The target was the retrovirus-related Pol polyprotein from transposon TNT 1-94 of rosids, possibly a single domain of it.

Target sequence: MKYTKKDTIRQRSIIGNYYHWEMTEEKDIKIQINEYHKLLEDLKSKNLFLPNVFILELLIEKLLENWTNYKKHLKHRHKKISLTDLITHIIIEDANRKECAVAKAKSLATKANVV

Starting minibinder: SEVEEFKEYLRELRRLAVDNLRNVAKNYRKNGSSKEDIVEILGEVLKVIQGALKRILDDDVEETDDEDDAEEMREFYREQMRELREEFIRIINQ

Backbone model:
Amino acid sequence: MKYTKKDTIRQRSIIGNYYHWEMTEEKDIKIQINEYHKLLEDLKSKNLFLPNVFILELLIEKLLENWTNYKKHLKHRHKKISLTDLITHIIIEDANRKECAVAKAKSLATKANVV
Amino acid sequence: SEVEEFKEYLRELRRLAVDNLRNVAKNYRKNGSSKEDIVEILGEVLKVIQGALKRILDDDVEETDDEDDAEEMREFYREQMRELREEFIRIINQ
Repeated sequence: MKYTKKDTIRQRSIIGNYYHWEMTEEKDIKIQINEYHKLLEDLKSKNLFLPNVFILELLIEKLLENWTNYKKHLKHRHKKISLTDLITHIIIEDANRKECAVAKAKSLATKANVV
Repeated sequence: SEVEEFKEYLRELRRLAVDNLRNVAKNYRKNGSSKEDIVEILGEVLKVIQGALKRILDDDVEETDDEDDAEEMREFYREQMRELREEFIRIINQ
């Protein structure tokens, strides 16, 4: 199959979209991971393959700043895990953070009622 | 040591990056892409790779308390980026 000039321009845009993708605090983490997956599928559909380690490193580096301690743990592990394993770890950590936030909010509401 | 772990990791990633660029070039040449188009595509892939490696450096440097170790990481990073650019030039001239 021969690549045209128009195909080359589209492939550059897809790599750019992947590289400049950003997480935001306002979106649910699962939605944002799906966005990352879609960008990777777009790369694959254009026969642009990156080594899994760069895919993992970019996802870890895109995690929000308040995940800094978690990023450190992931960096020690990323040499030995798949993208699916990394995503599973991120989703579990997000669930744990949400449970802690709910428990903290509940505790504060209880303190306000007692006073 | 933390510096030696960083160096080993960065060297491994540079080697993977070079191999990735070679494979992309080989695939596009096999499919009949012009040299100009291959240079453009590999340039975009290189930007993704270099961005990731720079963020790895910056994160490790931020976590390092010893200024001599931080400078050693930066010097090694510059050496690896020089080697990456040299290999990129070789690949596009094939």

All structures and outcomes described here were predicted by computation, and none was measured.

## Mutant 1

Model output for the binder substitutions Tyr9 to His, Leu13 to Met, Glu40 to Tyr and Val48 to Met showed impaired binding relative to the parent, the starting design. No reliable pose emerged. In the parent, Tyr9 hydrogen-bonded to target Glu57 and His78, Leu13 and Val48 met hydrophobic patches, and Glu40 paired with target Lys5. Disturbing any of these could have been responsible.

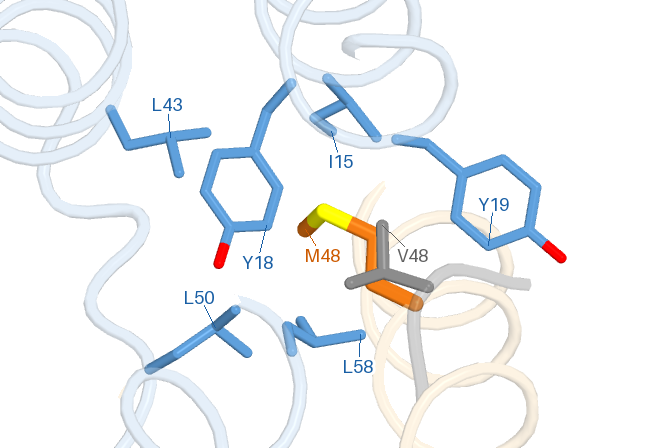
Val48 to Met near target Ile15, Tyr18 and Tyr19, with the old side chain gray, the new one orange and target residues blue. These views use one predicted model apiece and draw its polar contacts as dashes; only those that persist from model to model count as bonds in the text.

## Mutant 2

With Lys47 to Leu, Ala52 to Gly, Arg55 to Thr and Asp60 to Glu, predicted binding got worse, and the placement was uncertain. Ala52 had rested on target Leu58, and Asp60 had formed a salt bridge with target Lys75. Glycine may have both removed packing and loosened the second helix.

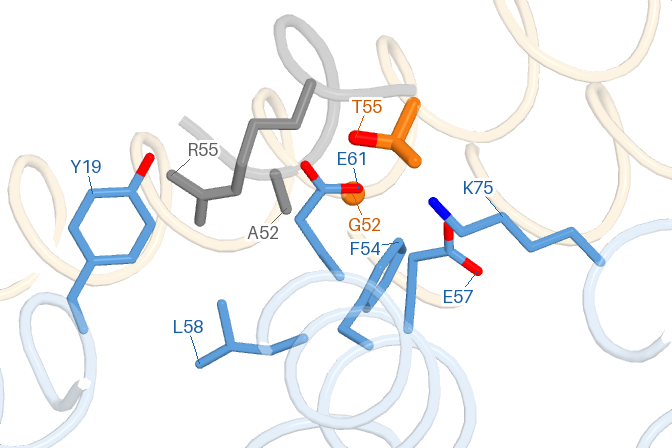
Arg55 to Thr and Ala52 to Gly near target Phe54, Leu58 and Glu61.

## Mutant 3

Together, Gly32 to Ala, Glu40 to Asp, Arg55 to Gln and Glu63 to Trp left the modelled interaction about the same, so the parent was kept. Asp40 traded the salt bridge with target Lys5 for one with Arg12. Gln55 still lay against target Glu61, without arginine's like charge near Lys62, while Ala32 and Trp63 found no stable partner. Gains and losses may have cancelled.

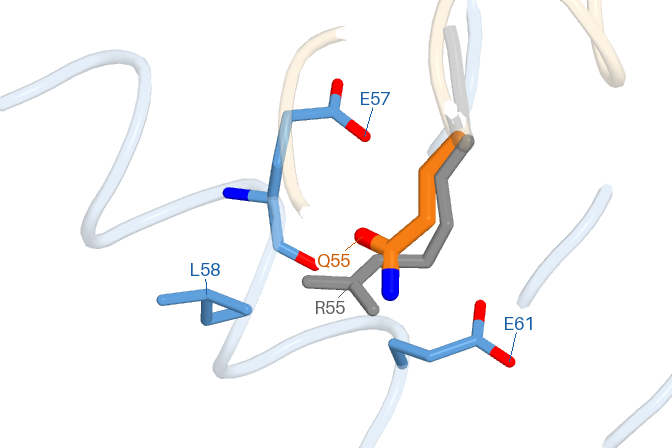
Arg55 to Gln near target Glu57, Leu58 and Glu61, with the old binder overlaid on the new pose.

## Mutant 4

Computationally, the binder carrying Leu16 to Tyr, Glu40 to Asp, Lys47 to Ala and Ile56 to Leu bound far less favorably than the parent, with no dependable pose. Asp40 had been tolerated in mutant 3, which pointed to the other substitutions. Tyr16 may have crowded target Pro51, Val53 and Phe54, which leucine only grazed, or Leu56 may have fitted poorly against target Glu57.

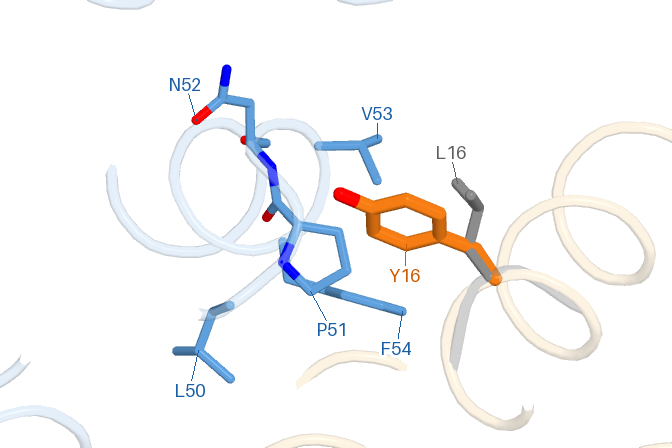
Leu16 to Tyr near target Pro51, Val53 and Phe54, with the mutant overlaid on the parent's pose.

## Mutant 5

According to the structural model, Ile41 to Glu, Val48 to Lys, Arg55 to Asn and Asp60 to Glu sharply decreased binding. The complex could not be placed reliably. Ile41 had contacted target Gln11 and Leu48, and the binder's Val48 had covered target Ile15, Tyr18 and Tyr19. Burying charges on these largely nonpolar surfaces was probably costly.

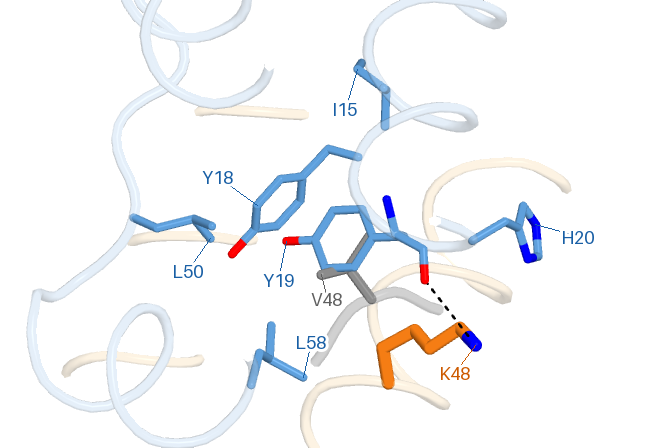
Val48 to Lys near target Ile15, Tyr18 and Tyr19.

## Mutant 6

Model output for Leu16 to Met, Tyr28 to Thr, Val45 to Ala and Asp59 to Gln indicated impaired binding. Met16 reached target Pro51 and Ala45 touched target Tyr19. However, Thr28 lost tyrosine's packing on target Tyr3, Gln11 and Leu48, along with its hydrogen bond to Gln11. Salt bridges to target Lys75 and Lys5 also disappeared, and the losses apparently outweighed the gains.

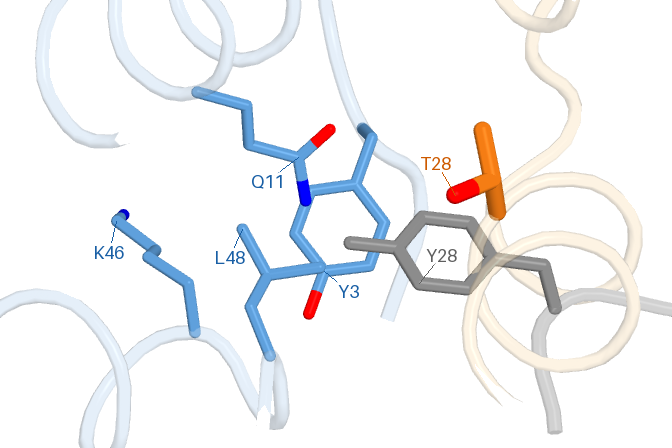
Tyr28 to Thr near target Tyr3, Gln11 and Leu48.

## Mutant 7

With Leu13 to Tyr and Ile49 to Met, predicted binding got much worse, leaving no trustworthy pose. Both original side chains had pressed on target Phe54, one from each binder helix. The site around that ring seemed to suit branched aliphatic residues, though neither substitution was tested alone.

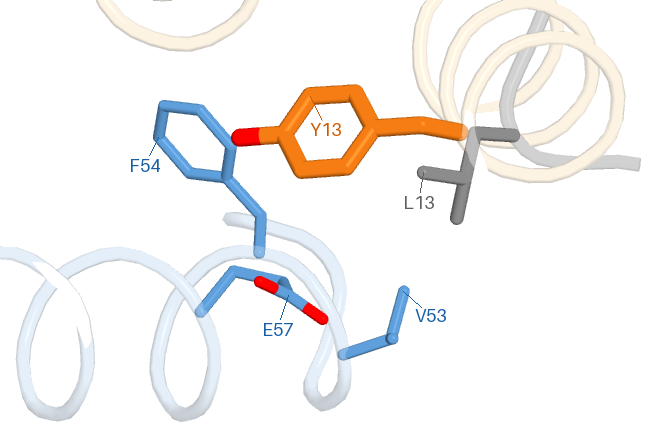
Leu13 to Tyr near target Val53, Phe54 and Glu57.

## Mutant 8

Ala17 to Lys, Arg55 to Tyr, Ile56 to Asn and Asp59 to Glu greatly weakened the modelled interaction, and no convincing complex formed. Ala17 had sat against target Phe54, where a long, charged lysine was probably hard to accommodate. Asn56 also offered less nonpolar surface than the isoleucine that had leaned on target Glu57.

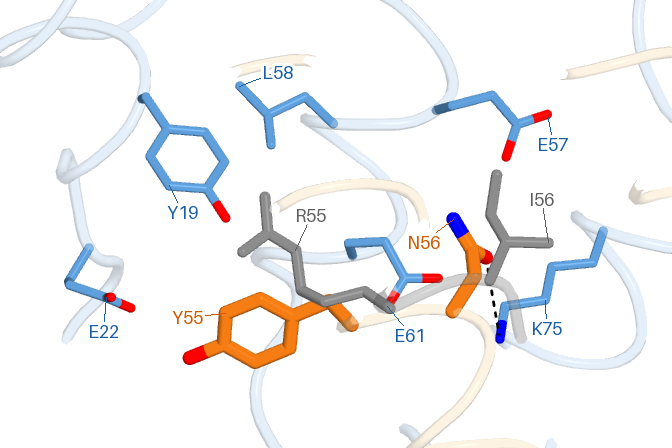
Arg55 to Tyr and Ile56 to Asn near target Glu57, Leu58 and Glu61.

## Mutant 9

Computationally, the binder carrying Leu13 to Met, Ala17 to Phe, Asn20 to Trp and Val48 to Tyr compared unfavorably with the parent. Its pose was uncertain. Large rings had replaced small side chains facing target Phe54, Pro51 and Tyr19, which suggested crowding. Tryptophan was also unlikely to reproduce Asn20's hydrogen bond to the backbone of target Phe49.

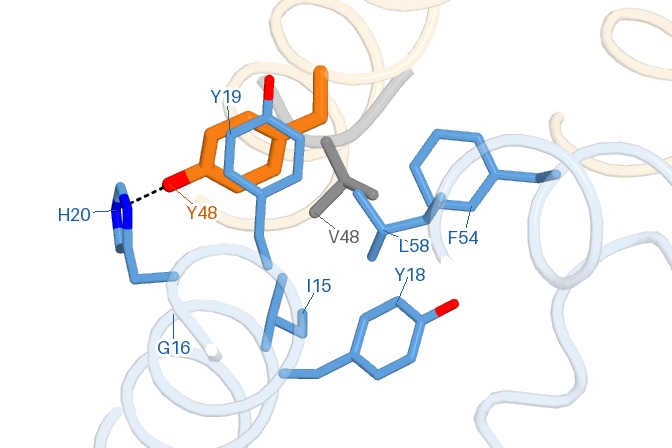
Val48 to Tyr near target Ile15, Tyr18 and Tyr19.

## Mutant 10

According to the structural model, Tyr9 to Ser, Val45 to Tyr, Arg55 to Phe and Asp59 to Tyr decreased binding by a wide margin, without a settled pose. Serine was probably too short to span target Val53, Glu57, His78 and Lys79 as Tyr9 had. Tyr45 added bulk beside target Ile15 and Leu50, and Tyr59 could not form a salt bridge with target Lys75.

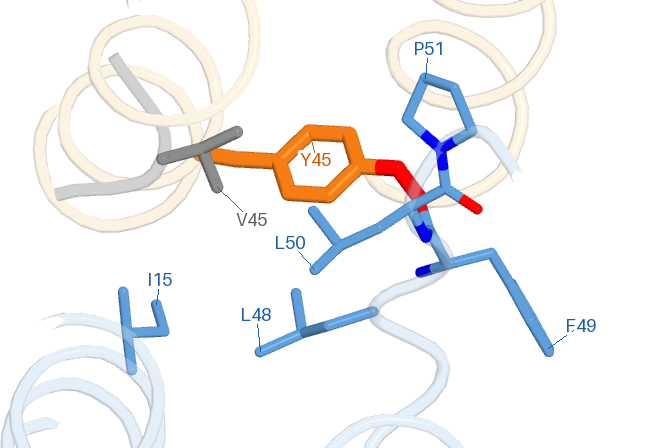
Val45 to Tyr near target Ile15, Leu48 and Leu50.

## Mutant 11

Model output for Val48 to Met and Ala52 to Trp showed impaired binding. Met48 kept target Tyr18 and Tyr19 but exchanged Ile15 for Leu50, while Trp52 met target Phe54 instead of Leu58. Farther away, binder Asp60 lost target Lys75 and binder Asn31 lost target Met1. The larger side chains may have pushed the second helix out of place.

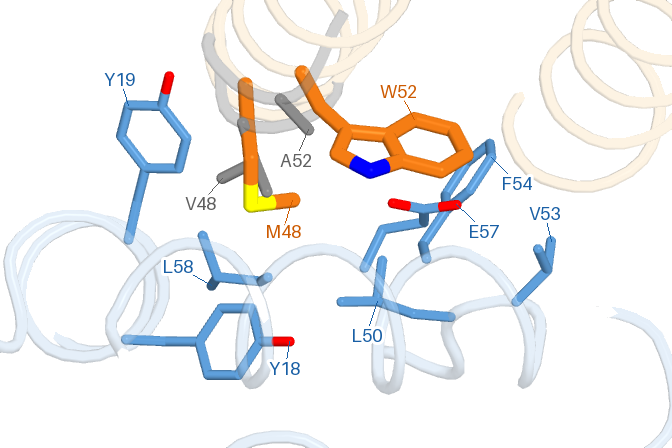
Val48 to Met and Ala52 to Trp near target Tyr18, Tyr19, Leu50 and Phe54.

## Mutant 12

With Asp37 to Gln and Ile41 to His, predicted binding got far worse, and the binder had no reliable placement. Gln37 lacked the charge that had paired with target Lys5. His41 put a polar ring where isoleucine had met target Gln11 and Leu48. Together with mutant 5, this suggested that binder position 41 needed an aliphatic residue.

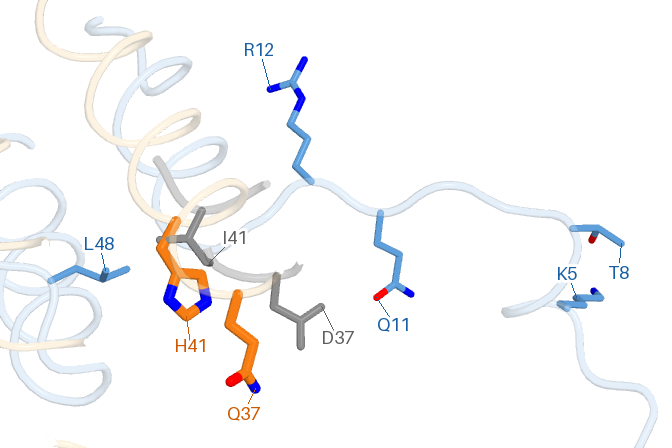
Ile41 to His and Asp37 to Gln near target Lys5, Thr8, Gln11 and Leu48.

## Mutant 13

Tyr9 to Lys, Asn20 to Pro, Tyr28 to His and Leu53 to Phe weakened the modelled interaction. Lys9 gave up tyrosine's contacts and brought a like charge near target Lys75. Pro20 lost the hydrogen bond to target Phe49 and may have strained the first helix. His28 retained target Tyr3 and the Gln11 hydrogen bond, but the binder's Phe53 and Ala17 both came away from target Phe54.

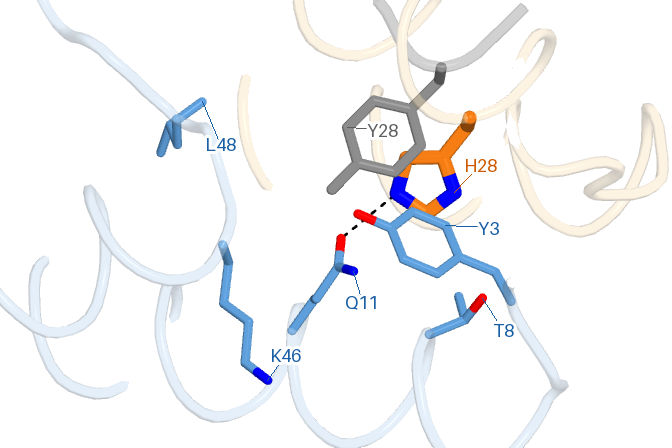
Tyr28 to His near target Tyr3, Gln11 and Leu48.

## Mutant 14

Computationally, the binder carrying Tyr9 to Ile, Asn27 to Lys, Asp37 to Phe and Val45 to Asn bound much less favorably than the parent and found no firm pose. Isoleucine had no hydroxyl for target Glu57 or His78, and Phe37 had no charge for target Lys5. Asn45 placed a polar group near target Ile15 and Leu50, another possible penalty.

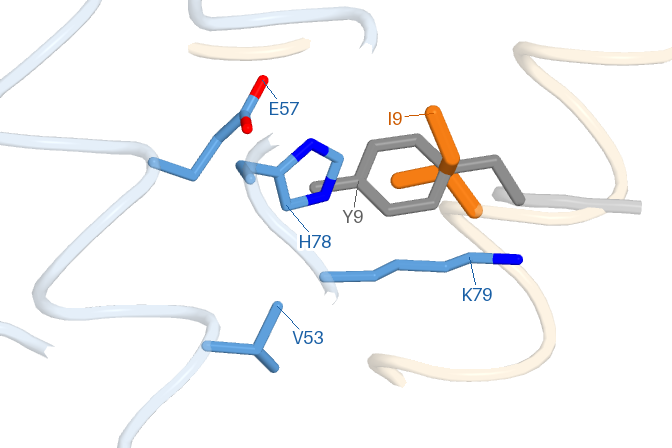
Tyr9 to Ile near target Val53, Glu57, His78 and Lys79.

## Mutant 15

According to the structural model, Ile41 to Val and Glu63 to Leu increased binding, and this mutant became the parent. The pose shifted. Val41 only brushed target Arg12, Ile15 and Leu48, while Leu63 lay on target His76 instead of Lys72. Binder Lys47 gained packing on target Tyr19, but Tyr28 lost target Tyr3 and Asp37 lost its salt bridge. These mixed changes did not clearly explain the gain.

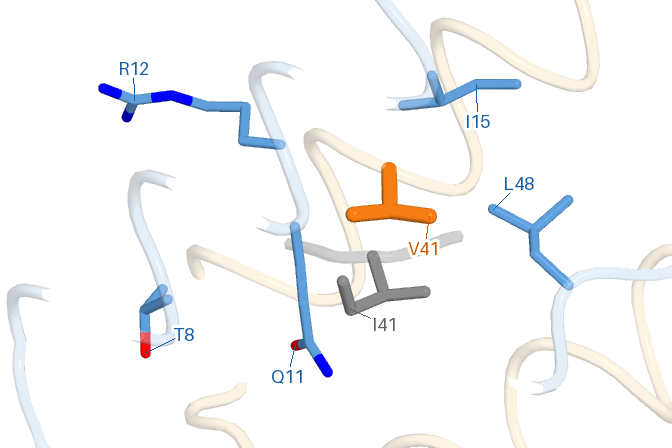
Ile41 to Val near target Gln11, Arg12, Ile15 and Leu48.

## Mutant 16

Model output for Val24 to Lys, Ser33 to Ala, Glu40 to Leu and Ala52 to Val showed improved binding over the new parent, and all were kept. Lys24 preserved packing on target Leu48 and added a hydrogen bond to the Phe49 backbone. Ala33, in the loop, gained target Tyr3. Leu40 gave up a salt bridge with target Arg12 but packed on it and on Thr8. Val52 bridged target Phe54 and Leu58, where alanine had touched Phe54 and Glu57.

The pose moved again, with binder Tyr9 regaining target Val53 and Glu57, and Leu13 regaining target Phe54. Closer nonpolar packing probably helped, but no single substitution could be credited.

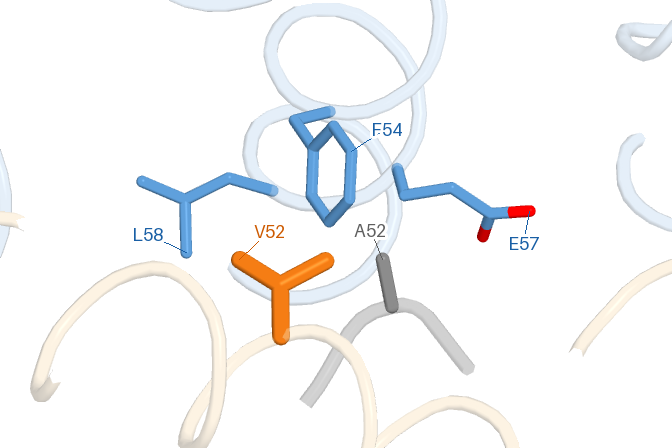
Ala52 to Val near target Phe54, Glu57 and Leu58.

## The resulting design

Mutant 16, which also carried Val41 and Leu63, was the best overall. It had a confidently modelled interface and was predicted to bind far better than the starting design.

Final sequence: SEVEEFKEYLRELRRLAVDNLRNKAKNYRKNGASKEDIVLVLGEVLKVIQGVLKRILDDDVELTDDEDDAEEMREFYREQMRELREEFIRIINQ

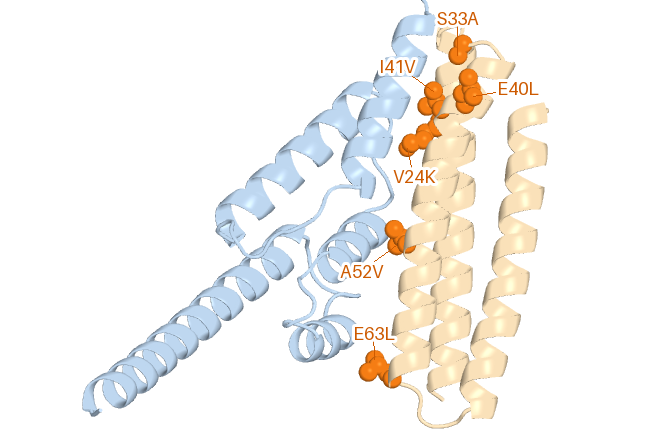
The whole final complex, with the target pale blue, the binder pale orange and side chains that differ from the start as orange spheres.

The predictions favored a compact hydrophobic cluster around target Phe54, made of binder Leu13, Ala17, Ile49, Val52 and Leu53. At position 52, valine appeared in an improved mutant, whereas glycine and tryptophan appeared in weaker ones. Along target Thr8, Gln11, Arg12, Ile15 and Tyr19, they favored aliphatic residues: binder Leu40, Val41, Val45 and Val48. Binder Ile56 and Leu63 extended the packing to target Glu57 and Lys72.

Hydrogen bonds flanked this core. Binder Tyr9 reached target Glu57, Asn20 and Lys24 engaged the target's Phe49 backbone, and Tyr28 bonded to the Lys46 backbone while packing on target Tyr3. The starting salt bridges to target Lys5 and Lys75 appeared dispensable.

Because substitutions always came in groups, these preferences remained inferences. The predictions argued against replacing binder Tyr9, Asn20 or Tyr28, adding bulk at positions 13, 17, 45 or 48, and putting polar or charged side chains at 41 or 48.